Q: These are the sequences, beginning with the target, an Apea-like HEPN domain-containing protein from Streptomyces, or possibly one domain of it: MFQLVGQMVSMAAYLEMRLQMLATQLVETPYAAHWINGENSSRVIKLIGDIAKERPDVSSARRSELQMILGECTRLFTRRHGYVHGAWSIDAAAPDERGSWQTMRFTRGKHTPTFAPLSPEDLADLIRGFDEALSKVMTWMVDQIKLQSGVPIQDAEDGSNISEAKHD

The starting design is a 64-residue minibinder: MSFIEKMKELAKKFKSLKKKTDKADVLAEMHNLLKGYMKNHSDGKKQIIGFKIGMKVSRLFMKL

In silico complex, binder last:
């Protein structure tokens, strides 16, 4: 259980680092790292989205794809926040031997916390989510570099699906 | 070849390339290898090694 939490937190930290690097690349000033490093992930995500709207070398289609990726990142970080707080509350509540772990969360506008089961399957799913988001952010960034350099974007497949499809 | 040796070879390849797009492809390969290492290893010592190498990969991105 705690090894899975540590792994999830590590993957989340990598996603934060990659988002900071994407923001730095989009700003295109050597001083951007000074302004971006140490910012929370929600501010970095907003900055990325705002810059992508203004850059002429980011097409509307790529902008839409980026917004979907950033939304995914926001949801993953929200889930991580709940698990980190819940893990601390369970240690205070003395979990039973059946391995039933619970998260405790305070909801905005409510006076009582909510409790939810914590499971290895939910942690593994969150790790997979961070893994997928890391790949999408990296692919988007490399593809943007290539498009700005006039290089074709590499397909996810081997590229065997060119004009030979019977669907014409 | 070990994870560290693979990462050292990829870093050398990055430094030997001239085109920004070729460098970016090598960084993407390093990123995927690091991500797989971190996903498959939950041991705290291996996580620390992964973080240290992740910082080096980030520094290469800054040189891109």
């Amino acid at each position: 259980m705690f090894q899975l939490v540590g792994q999830m937190v590590s993957m989340a930290a990598y996603l934060e680092m990659r988002l900071q690097m994407l923001a730095t690349q989009l700003v295109e000033t050597p001083y951007a790292a000074h302004w971006i490093n140490g910012e929370n992930s929600s501010r970095v995500i907003k900055l990325i989205g705002d810059i992508a709207k203004e850059r002429p070398d980011v097409s509307s289609a790529r902008r839409s794809e980026l917004q979907m990726i950033l939304g995914e990142c926001t949801r993953l970080f929200t889930r991580r926040h709940g698990y980190v707080h819940g893990a601390w509350s369970i240690d205070a509540a003395a979990p039973d031997e059946r391995g039933s772990w619970q998260t405790m969360r305070f909801t905005r506008g409510k006076h009582t916390p909510t409790f939810a089961p914590l499971s290895p399957e939910d942690l593994a799913d969150l790790i997979r989510g961070f893994d997928e988001a890391l790949s999408k952010v990296m692919t988007w960034m490399v593809d943007q570099i290539k498009l700005q350099s006039g290089v074709p974007i590499q397909d996810a497949e081997d590229g065997s699906n060119i004009s030979e499809a019977k669907h014409d | 070849m070990s994870f560290i040796e693979k990462m050292k070879e990829l870093a050398k390849k990055f430094k030997s390339l001239k085109k920004k797009t070729d460098k970016a492809d090598v960084l993407a390969e390093m990123h995927n290898l690091l991500k797989g290492y971190m996903k498959n290893h939950s041991d705290g010592k291996k996580q620390i090694i992964g973080f240290k190498i992740g910082m080096k990969v980030s520094r290469l991105f800054m040189k891109l």

What is the site like?

A: It is mostly helical. The target offers a largely hydrophobic surface, including Y14, M17, M21, L134, M138, M141 and I145, along with polar and charged residues such as Q7, S10, R18, D131 and K146. The binder meets it with helices 2 and 3. Every structure and outcome here is computed by a predictive model, with nothing measured in a lab.

Q: The first round changes the binder's T to I at position 21 and A to M at position 28, both in helix 2. What happens?

A: Predicted affinity stays about level, so the starting design remains the running best. I21 touches the target's K146 and V151 as threonine does, and M28 meets M138 as alanine does. The extra hydrophobic bulk finds no new partners.

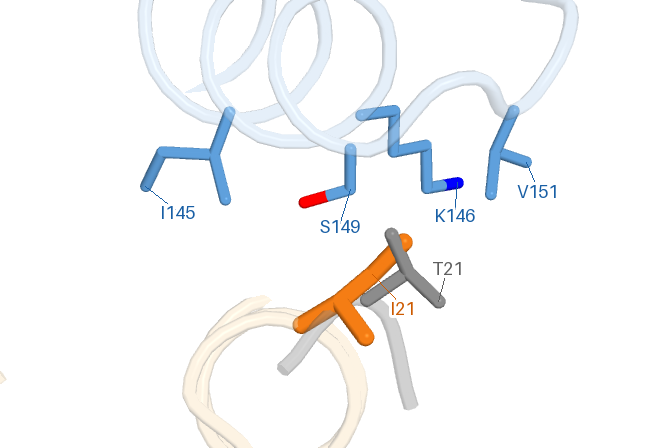
T to I at position 21 near the target's K146 and V151, with the old side chain gray, the new one orange and target residues blue. These views use one predicted model apiece and draw its polar contacts as dashes; a bond that most other predictions lack is treated as absent in the text.

Q: What about A to R at position 24, in the same helix?

A: The modelled interaction gets weaker, and the substitution is dropped. A24 rests against the target's I145, whereas the arginine variant cannot be placed reliably. A long, charged side chain probably suits that hydrophobic contact poorly.

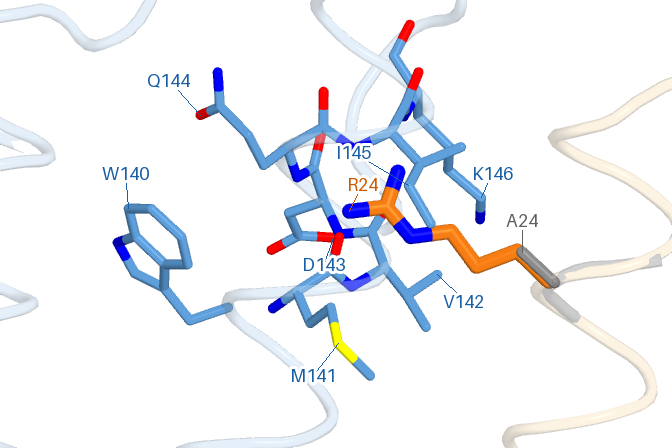
A to R at position 24, laid onto the earlier pose near the target's V142, I145 and K146.

Q: And that substitution together with A to K at position 28?

A: This too is predicted to weaken binding and is discarded. Positive charges replace the alanines facing the target's I145 and M138, and the binding geometry becomes uncertain. Since R24 is unfavorable alone, the lysine's share is unknown.

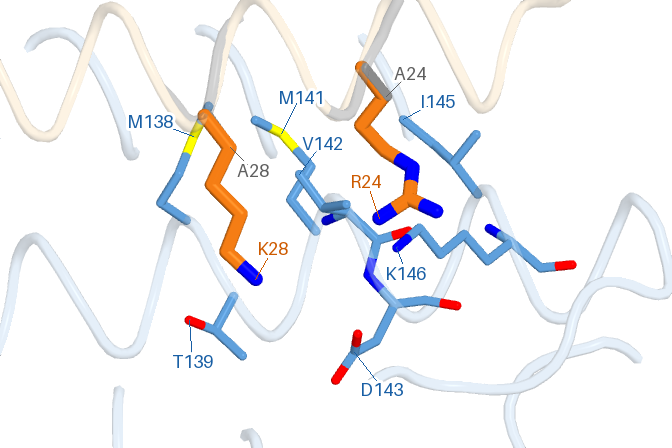
A to R at position 24 and A to K at position 28, laid onto the earlier pose near the target's M138 and I145.

Q: In helix 3, what comes of F to K at position 61 and M to H at position 62?

A: Predicted affinity falls, so neither is kept. F61 lies among the target's R18, M21, M138 and M141, and M62 touches M21 and T24. The variant has no dependable placement, perhaps because polar groups now face a methionine-rich patch.

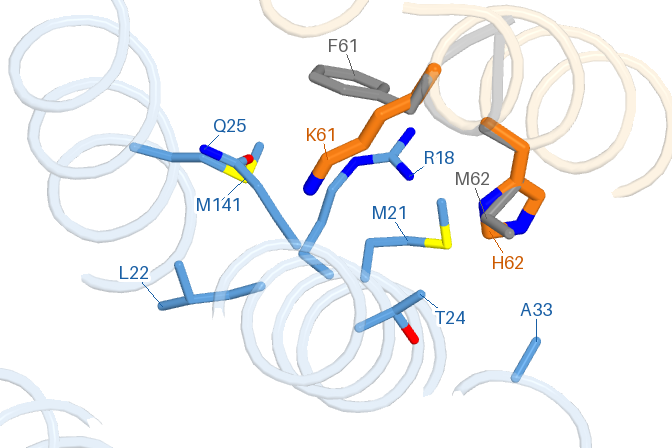
F to K at position 61 and M to H at position 62, laid onto the earlier pose near the target's M21, T24 and M141.

Q: How about A to V at position 28 with F to P at position 61?

A: The modelled interaction is essentially unchanged, and the running best stands. Proline loses the phenylalanine's contacts, but the binder shifts: V28 meets the target's V142 instead of M138, and the binder's L27 reaches M21 and M138. That rearrangement may compensate for the missing ring.

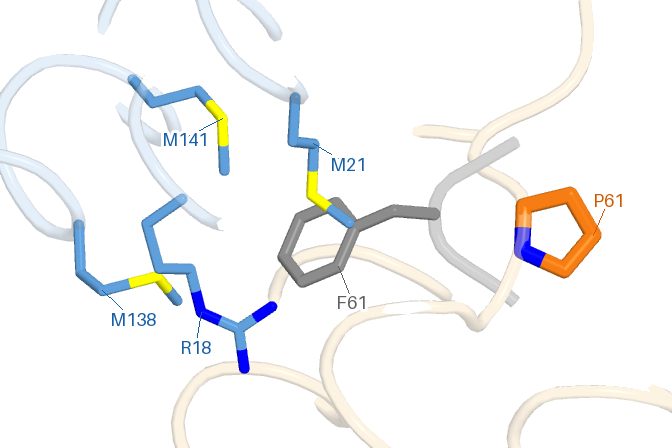
F to P at position 61, with the target's R18, M21, M138 and M141.

Q: Next are A to S at position 24 and L to R at position 64, the binder's last residue.

A: Together they are predicted to weaken binding and are set aside. A24 contacts the target's I145 and L64 grazes it, while the variant's position is unresolved. More polarity around that isoleucine may be the cost, though either substitution could be responsible.

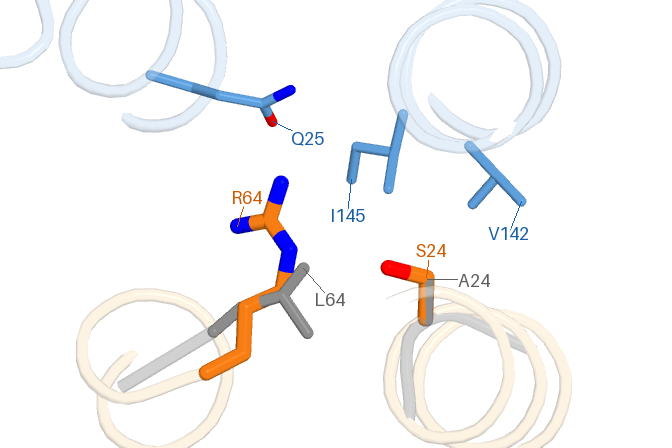
A to S at position 24 and L to R at position 64, laid onto the earlier pose near the target's V142 and I145.

Q: What does K to E at position 35, in helix 2, do?

A: Predicted affinity drops, and lysine stays. K35 forms a salt bridge with the target's D131, hydrogen-bonds to S135 and leans on L134. With glutamate there is no trustworthy arrangement, plausibly because attraction to D131 becomes repulsion.

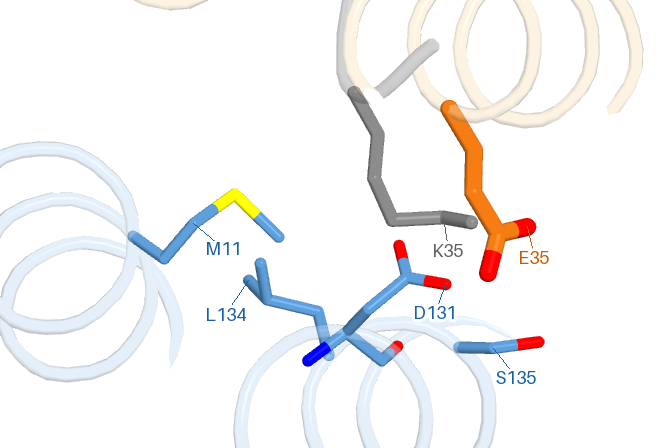
K to E at position 35, with the target's D131, L134 and S135.

Q: And F to R at position 51 with G to F at position 54, both in helix 3?

A: The modelled interaction gets stronger, making this the running best. G54 only skims the target's Y14, M17 and R18, whereas F54 sits against them. R51 gives up phenylalanine's contact with A13 and lies along Y14, keeping the backbone hydrogen bond to it. The new ring plausibly fills empty space, but the pair shares the credit.

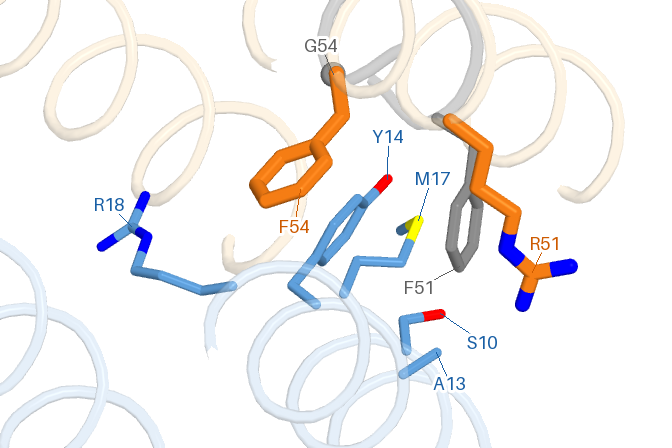
F to R at position 51 and G to F at position 54, with the target's A13, Y14, M17 and R18.

Q: What follows from L to I at position 34, in helix 2?

A: Predicted affinity rises, and I34 is carried forward. Neither residue touches the target consistently in this background. Elsewhere, the binder's F61 trades the target's Q25 for V142, and A24 loses I145. These contacts do not clearly explain the gain.

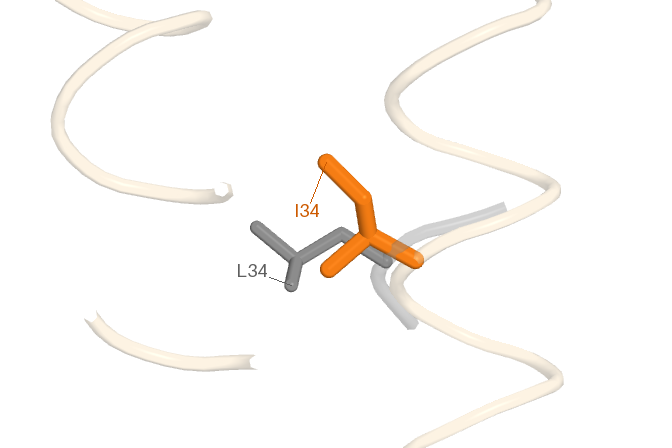
L to I at position 34, with no target residue close enough to be drawn.

Q: What about L to F at position 64?

A: The modelled interaction gets much weaker, so leucine remains. L64 merely brushes the target's I145, yet the phenylalanine variant has no reliable placement. So marginal a contact leaves the size of the loss unexplained.

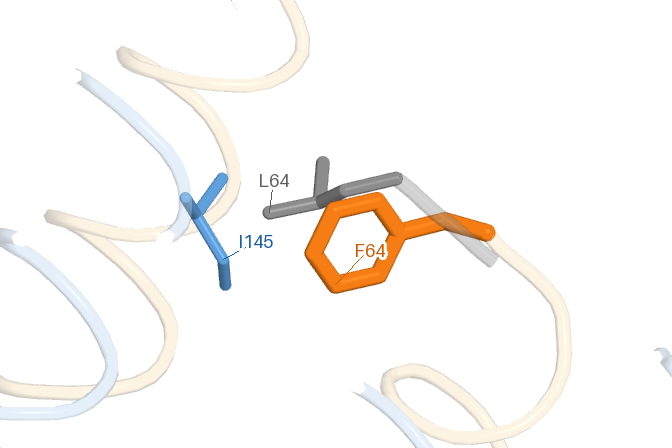
L to F at position 64, beside the target's I145.

Q: How do R to V at position 51 and F to Y at position 54 fare?

A: Predicted affinity falls sharply, and both are discarded. R51 and F54 flank the target's Y14, with F54 also on M17 and R18; the variant's docking is uncertain. Valine's shorter reach or the burial of tyrosine's hydroxyl could be responsible.

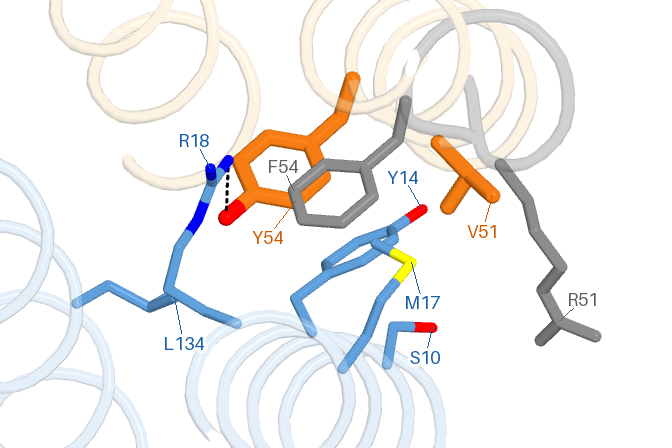
R to V at position 51 and F to Y at position 54, with the target's Y14, M17 and R18.

Q: Further along helix 3, what of S to N at position 58 and F to Y at position 61?

A: They are predicted to weaken binding greatly and are not kept. Like serine, N58 touches the target's M21, and it adds a hydrogen bond to R18. Y61 keeps most of phenylalanine's contacts, loses V142, and hydrogen-bonds to Q25 and the M141 backbone. These bonds may not repay the cost of stripping water from polar groups.

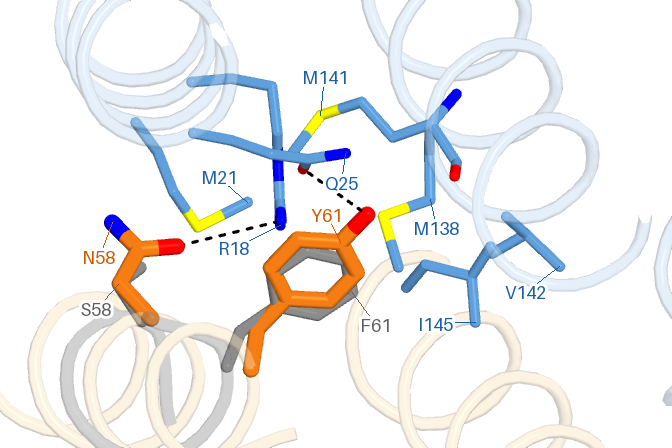
S to N at position 58 and F to Y at position 61, with the target's R18, M21, Q25 and M141.

Q: What happens with H to F at position 31, in helix 2?

A: The modelled interaction gets much stronger, and this becomes the running best. H31 touches the target's R18, M21 and M138. F31 leaves R18, keeps the methionines and gains a backbone hydrogen bond with Y14. The binder's I34 and K35 also settle against Y14, while R51 loses it. A nonpolar ring probably suits the methionines better than histidine does.

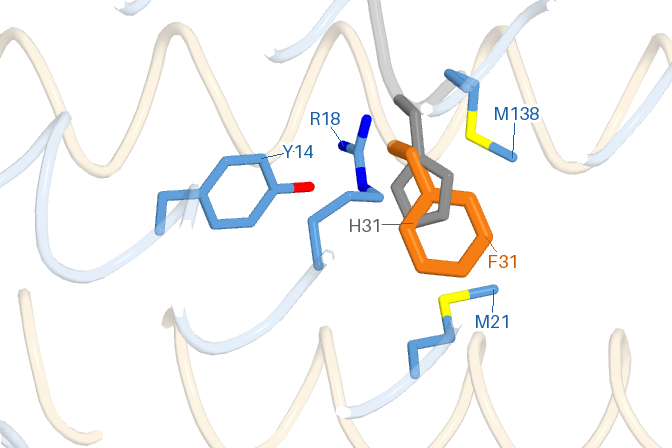
H to F at position 31, with the target's Y14, R18, M21 and M138.

Q: And T to A at position 21 with A to E at position 28?

A: Predicted affinity falls, leaving the running best as it is. A21 keeps the target's V151 but loses K146. E28 retains M138, reaches V142 and hydrogen-bonds to T139, while the binder's F31, I34 and K35 lose their contacts with Y14. Those losses, or a charge beside hydrophobic residues, may outweigh the new bond.

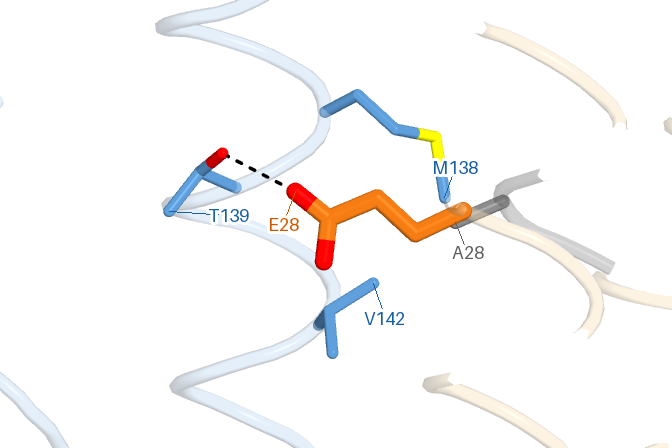
A to E at position 28, with the target's M138, T139 and V142.

Q: What about R to K at position 51 and F to Q at position 61?

A: The pair is predicted to weaken binding severely and is dropped. R51 now lies against the target's M17, and F61 against M21, M138, M141 and I145. The variant cannot be positioned with confidence. Lysine preserves the charge, so a polar amide in the hydrophobic patch is a plausible cause, though untested alone.

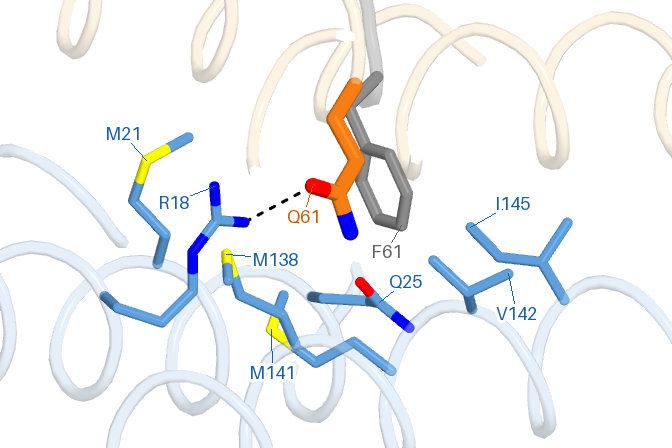
F to Q at position 61, with the target's M21, M138, M141 and I145.

Q: Then come S to L at position 42, in the loop between helices 2 and 3, and I to L at position 49, in helix 3.

A: Predicted affinity rises, and both join the running best. S42 touches the target's G6, and the larger L42 also covers Q7. Position 49 has no lasting target contact either way. The binder's A24 regains I145, and M38 reaches M17. Broader coverage may help, though an indirect effect of L49 is possible.

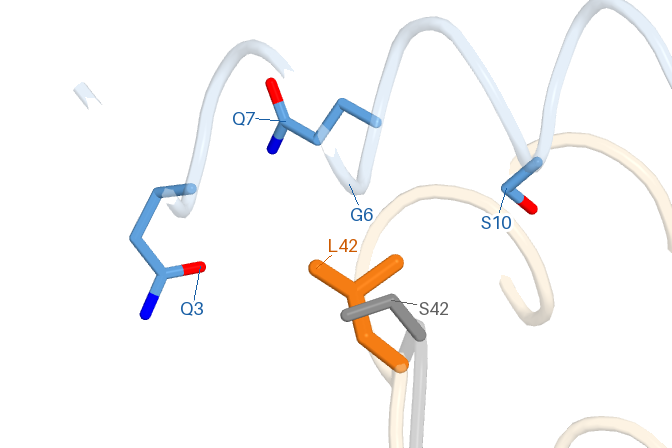
S to L at position 42, with the target's Q3, G6, Q7 and S10.

Q: What does Q to N at position 47, in helix 3, do?

A: The modelled interaction gets far weaker, so glutamine stays. Q47 hydrogen-bonds to the target's S10, which N47 hardly reaches, and the binder's M38 loses M17. Asparagine carries the same amide on a chain one carbon shorter, suggesting that reach matters.

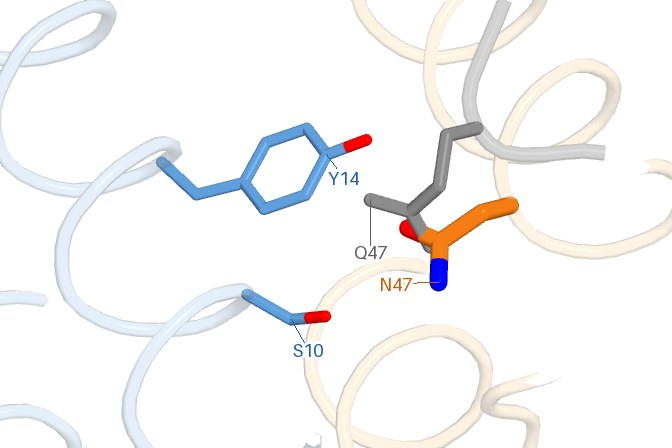
Q to N at position 47, with the target's S10 and Y14.

Q: Which design is best overall?

A: The one combining F31, I34, L42, L49, R51 and F54. Its predicted affinity is far above the starting design's, and its interface is modelled with confidence: MSFIEKMKELAKKFKSLKKKTDKADVLAEMFNLIKGYMKNHLDGKKQILGRKIFMKVSRLFMKL

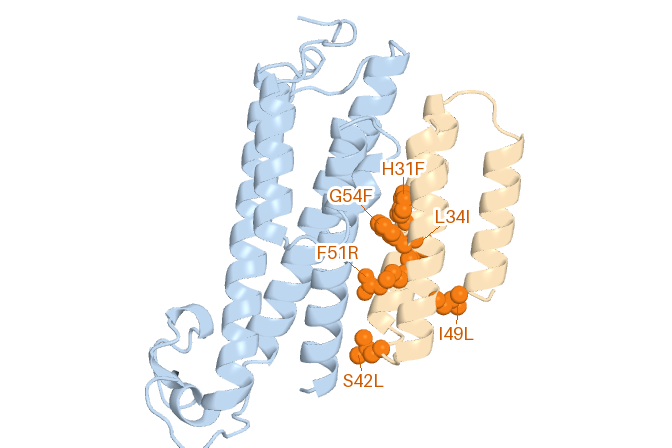
The final complex, with the target pale blue, the binder pale orange and side chains that differ from the start as orange spheres.

Q: What does this target want from a binder?

A: The predictions favor nonpolar rings at binder positions 31, 54 and 61, covering the target's Y14, M17, M21, M138 and M141. The clearest evidence is for F31; F54 arrives paired with R51, and the loss of F61 is tolerated once, in a shifted pose. Around this core, they favor isoleucine at 34, a positive side chain at 35 for the target's D131, and glutamine's reach at 47 for S10. The binder's A24 near I145, M38 on Y14 and M17, L42 on G6 and Q7, and M62 on M21 add nonpolar contact.

They disfavor arginine at 24, an acid at 35, a shorter amide at 47 and phenylalanine at 64. Paired substitutions also caution against charge at 28 and polar groups at 54 and 61. Extra hydrogen bonds do not guarantee higher predicted affinity on this largely hydrophobic surface.